Fitting a minibinder to the mixed surface of an ImmA peptidase

A protein surface that mixes oily side chains, exposed backbone and charges of both signs poses an awkward chemical problem. A binder has to cover the nonpolar parts while compensating any polar group that it cuts off from water. The site studied here, on the Zn-dependent peptidase ImmA (M78 family) from Sphingomonadaceae, was such a surface. All structures and binding effects below were predicted by computation, with no experimental measurements.

The target sequence: MVVNIPPDDPAKQLWLRADKADLAKFWDIFDAIPVKVGAIAERLGLEVLSVTLSTDVSGLIRKREDGIYEIQVNNTDAAVRQRFTVCHEISHYLLHRNLIDAEGITDNILYRSKLTSRQEVEANKLGAAMLMPWLKISEWHYENYRTPPHKENIEQIASAFRASSLAVGFRLGI

The 69-residue starting binder: SAERIKRILQSQAAQSVLDDDSDEPTDTYIFTVEGNEFTLNVSEDSAKAIAEYLKKKYGYKVKARRKGQ

The binder's first helix made most of the contacts. Its R7, Q10 and A14 lay along the target strand carrying V48, L49 and S50. Further on, V17 and L18 met the target helix spanning A79 to V86, while Q15 and D19 sat near the target's G38. The following loop reached the target's R162. Each mutant was built on the best design so far, called the template, and compared with it.

With Q12K, Q15E and N41H, the binder's predicted hold on the target tightened. Position 12 made no lasting contact in either form, and E15 gave up the glutamine's hydrogen bond to the backbone of target G38. The new contact came from the binder's second strand, where H41 settled against target N75. That may explain the gain, although the replacements were not tested separately. This mutant became the template.

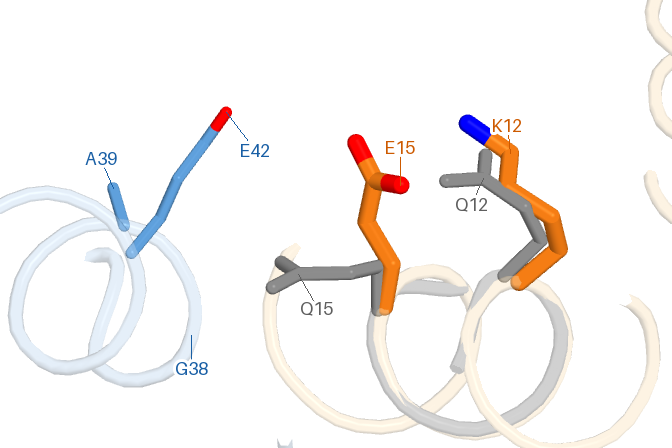
Q15E and Q12K near target G38, A39 and E42, with old side chains in gray, new ones in orange and target residues in blue. Each close-up shows one of several predicted models, with close polar atoms joined by dashes; the text counts only contacts that most of the models share.

A14I with D19L left predicted affinity far below the template's, and the binder could no longer be placed reliably. A14 had nestled against target V48, L49 and S50. D19 had hydrogen-bonded to the backbone of target V37, G38 and A39, at the start of a helix, where free NH groups welcome a carboxylate. Leucine cannot cap a helix this way, and isoleucine may have crowded the strand. Neither was kept.

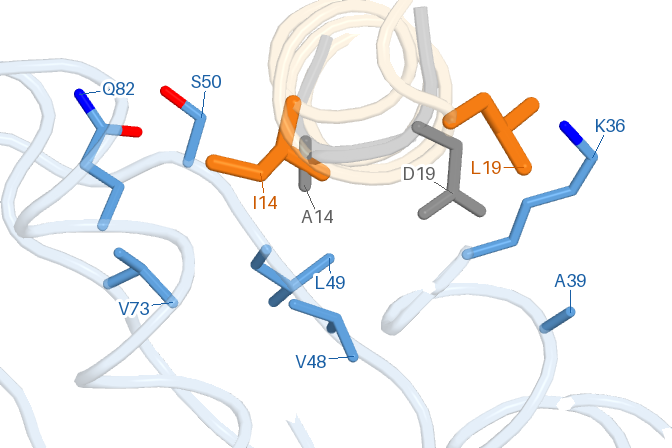
A14I and D19L with target K36, A39, V48, L49 and S50.

The modelled interaction of the Q10M, A14F and S22D mutant lost strength against the template. F14 reached target V73, and D22 formed a salt bridge with target R162. However, M10 lost the glutamine's contacts, including a backbone-to-backbone hydrogen bond with target S50, and binder V17 left target A79 and Q82. The large ring may have shifted the helix, trading old contacts for new. The template stayed.

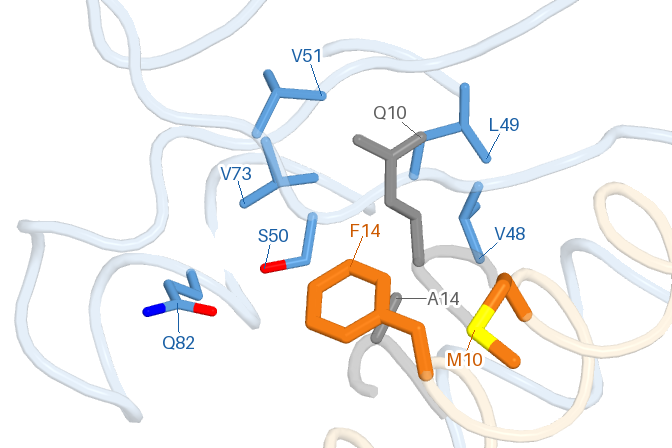
A14F and Q10M beside target V48, L49, S50 and V73.

According to the prediction, the S11D, L18R, D21T and H41N mutant bound far worse, with no dependable arrangement on the target. Binder S11 and D21 had been marginal contacts, and H41N removed the side chain that touched target N75. L18 had sat among target V37, G38, Q82, R83 and V86. Putting a charge into that largely nonpolar hollow, beside another arginine, was a plausible cause of the loss.

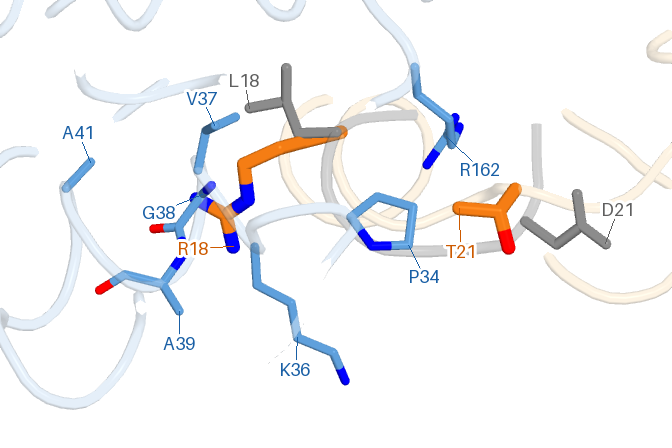
L18R and D21T, laid onto the earlier design's pose, with target K36, V37, G38 and R162.

Introducing R7N, A14S and S22K brought a steep decline in computed binding. R7 had lain against target E47 and L49, whereas the shorter N7 only grazed E47, and K22 found no partner. S14 hydrogen-bonded to the backbone of target V48 and S50, but binder Q10 lost its own bond to S50. The new polar contacts apparently did not make up for the disturbed fit along the strand.

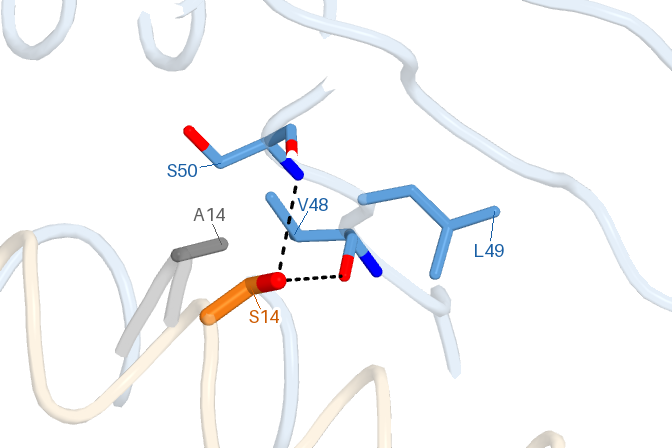
A14S against target V48, L49 and S50.

For Q10I with D20V, the prediction was that binding went sharply down. I10 still touched target L49 and S50 but lacked the backbone hydrogen bond to S50. V20 kept its backbone bond to target R162, and binder D21 gained a salt bridge there. A beta-branched residue may have sat poorly in the helix, though these modest contact changes did not fully explain so large a drop.

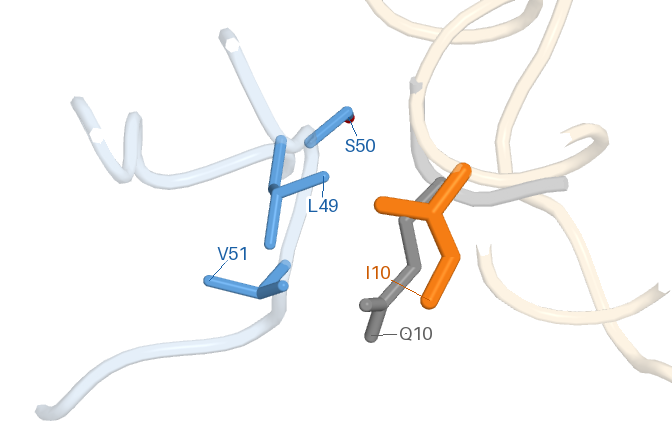
Q10I beside target L49, S50 and V51.

With S11F, V17Y, L18D and S22Q, the predicted hold loosened greatly, and no trustworthy complex emerged. Binder S11 and S22 had contributed little contact, but V17 had rested on target A79 and Q82, next to the hollow filled by L18. Tyrosine needs much more room than valine, and aspartate is costly to bury, so either could have spoiled this patch.

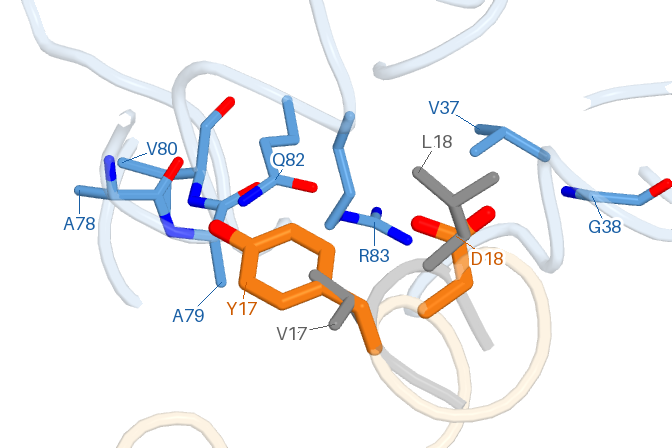
L18D and V17Y, laid onto the earlier design's pose, with target V37, G38, A79, Q82 and R83.

S11R with E15R improved predicted affinity over the template. Where serine had only brushed the strand, R11 lay along target E47 and L49 and formed a salt bridge with E47. E15 had lacked a steady partner, whereas R15 covered target G38 and A39 and paired with E42. Long, positive side chains seemed well suited to this acidic flank, and both were carried into the new template.

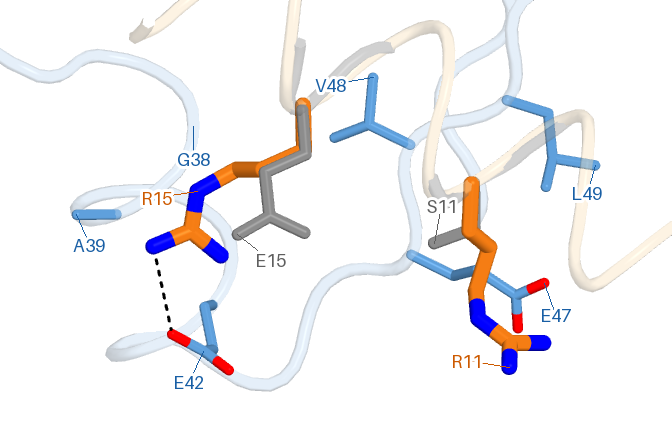
S11R and E15R with target G38, A39, E42, E47 and L49.

The T26I, T39I and L54A mutant kept roughly the template's strength in the model. I26, in the binder's loop, came just within reach of target A79. Binder positions 39 and 54, in the second strand and second helix, stayed clear of the target. The interface changed little, and the replacements were not retained.

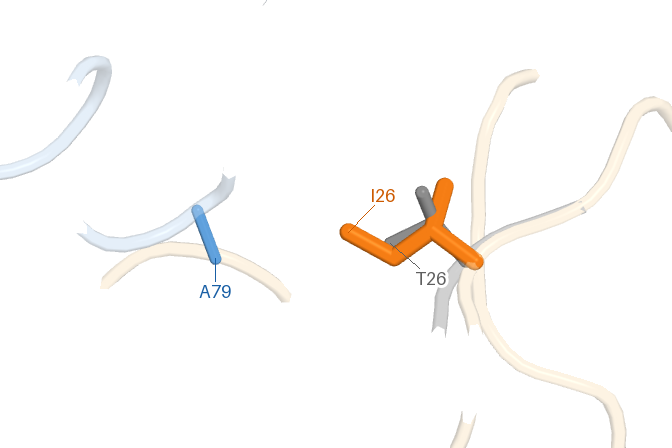
T26I near target A79.

The Q10S, R11F, A14I and D23P mutant was predicted to bind far worse than the template. F11 touched target E42 and V48 but could not replace the salt bridge to E47, and P23 gave up one with target R162. S10 exchanged the backbone-to-backbone bond with target S50 for a side-chain bond, while I14 lost touch with L49. Binder R7 also lost a salt bridge to E47, so the damage was spread widely.

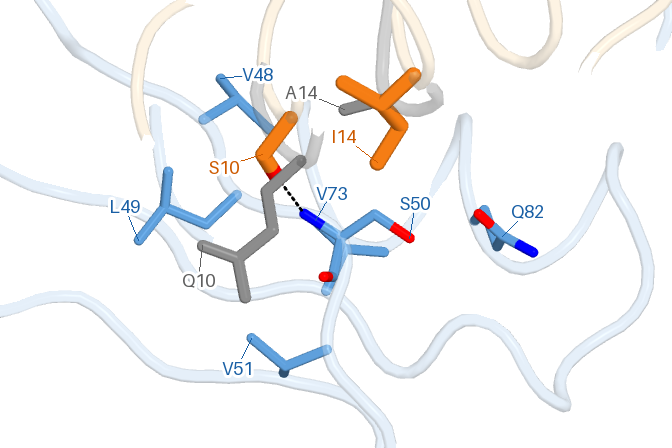
A14I and Q10S with target V48, L49, S50 and V51.

Introducing A13F, R15Q, L18Y and D21G caused a large fall in expected binding and left the binder's position uncertain. A13 had only skimmed target S50, but R15 and D21 had formed salt bridges with target E42 and K36, which glutamine and glycine cannot do. Tyrosine may also have been too bulky and polar for the hollow that held L18.

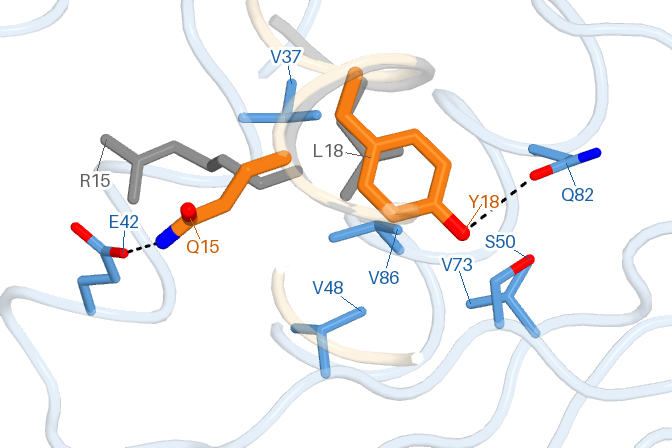
L18Y and R15Q with target V37, E42, Q82 and V86.

For S16A, D20S, T26I and L54V, the computed verdict was that binding went up. S20 made a backbone hydrogen bond to target R162, which D20 had not maintained in this template, and I26 now rested firmly on target A79. A16 and V54 made no steady contact, though alanine may have stabilized the helix. T26I had brought no gain in different company, so it could not take the credit alone. All four entered the template.

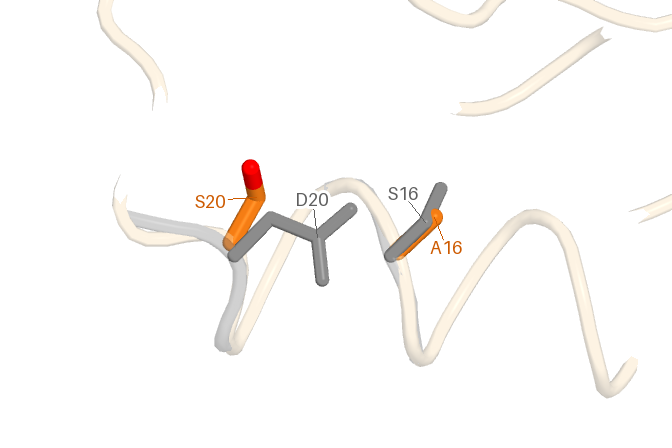
D20S and S16A, with no target residue close enough to be drawn.

With R7V and A14Y, the modelled hold became much looser. R7 had formed salt bridges with target E47 and E70, despite the nearby positive charges of target R62 and R64, and V7 lost contact altogether. Y14 kept only target V48 of the alanine's partners, and binder Q10 lost its bond to S50. The helix appeared to have pulled away from the strand, and the template was kept.

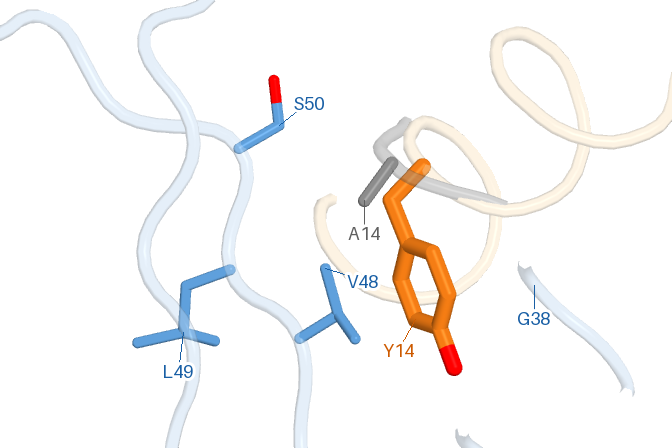
A14Y with target G38, V48, L49 and S50.

R15K with A64V retained about the template's predicted affinity. K15 preserved the salt bridge to target E42 while losing the contacts with G38 and A39, and binder position 64, in the third strand, stayed off the interface. This suggested that charge mattered more than the exact side chain at position 15. The template was unchanged.

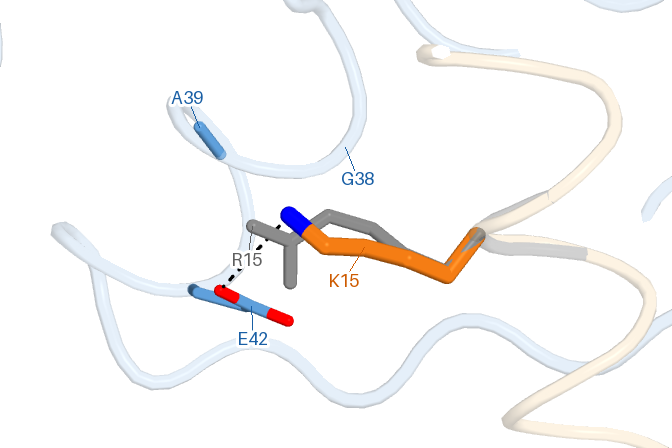
R15K with target G38, A39 and E42.

The computed interaction of the R11L, A14K and R15F mutant was far weaker, and its placement was unreliable. L11 replaced an arginine lying on target E47 and L49, and F15 removed the charge facing target E42. K14 put a long, charged side chain where a methyl group had fitted against the strand. Any of these could have contributed.

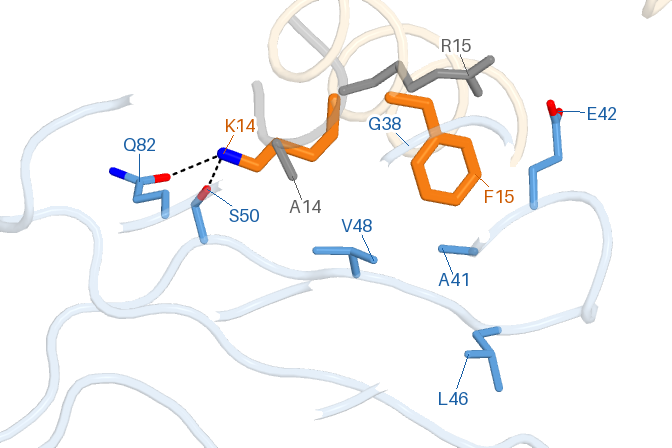
R15F and A14K with target G38, E42, V48 and S50.

According to the prediction, the R11A and L18M mutant bound about as well as the template. A11 made only faint contact with target V48 and L49. M18 kept all of the leucine's partners and added target V37, as might be expected of a flexible, nonpolar residue of similar size. Either both replacements were tolerated or one offset the other, and neither was adopted.

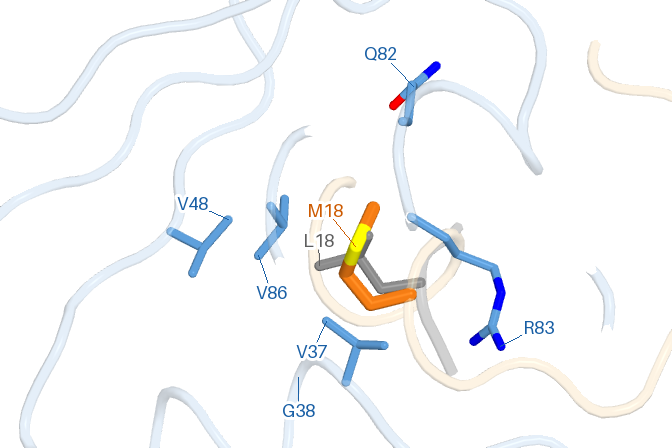
L18M among target V37, G38, Q82, R83 and V86.

Introducing Q10H, D19N and H41Y produced a large decline in predicted binding. H10 kept the backbone bond to target S50 and also reached V51. N19, however, lost the hydrogen bond to the backbone of target V37, and Y41 touched target N75 without the histidine's hydrogen bond. Binder I26 also slipped off target A79. A neutral amide probably capped the target helix less well than aspartate, though that effect was not isolated.

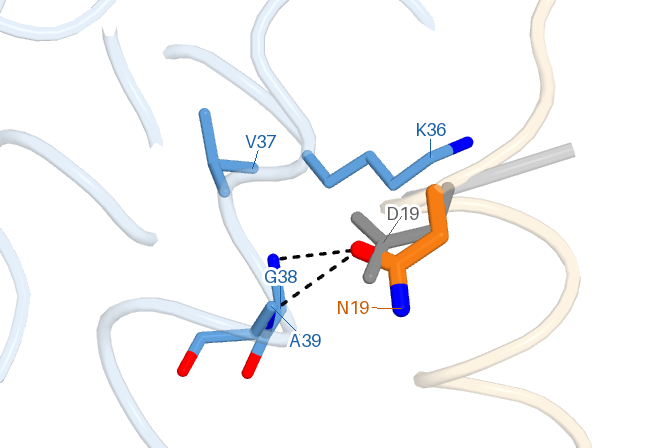
D19N with target K36, V37, G38 and A39.

The best design overall was the template completed by S16A, D20S, T26I and L54V, which also carried S11R, Q12K, Q15R and N41H relative to the start. It was predicted to bind far better than the starting binder, with a confidently modelled interface.

Its sequence: SAERIKRILQRKAARAVLDSDSDEPIDTYIFTVEGNEFTLHVSEDSAKAIAEYVKKKYGYKVKARRKGQ

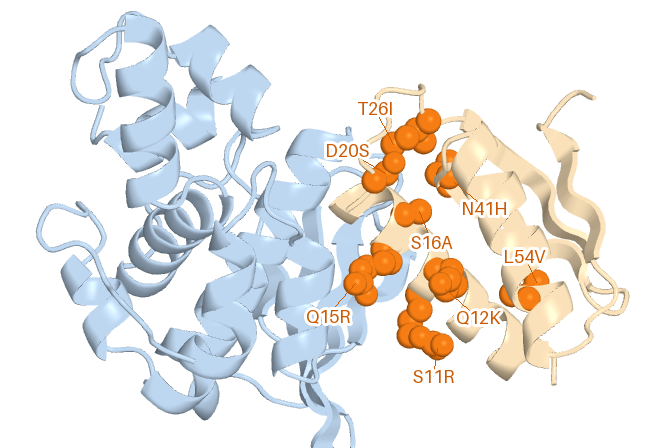
The whole final complex, with the target in pale blue, the binder in pale orange and side chains that differ from the start as orange spheres.

On this target, the predictions favored a helix held close to the V48 to S50 strand, with alanine at binder position 14 and glutamine at 10, whose backbone bonded to S50. They favored valine at 17 against target A79 and Q82, leucine or methionine at 18 in the hollow by V86, and aspartate at 19 to cap the helix beginning at target V37. Along the acidic flank, they preferred arginine at 7 for target E47 and E70, and arginine or lysine at 15 for E42, while arginine at 11 appeared less essential. Binder S20, D21, I26 and H41 added outer contacts with target R162, K36, A79 and N75, respectively.

The changes to avoid were anything larger or more polar than alanine at 14, a charged or aromatic residue at 18, loss of the positive charge at 7 or the carboxylate at 19, and substitution of Q10. Since these were always tested alongside other replacements, they describe patterns in the predictions, with the cost of each single change still uncertain.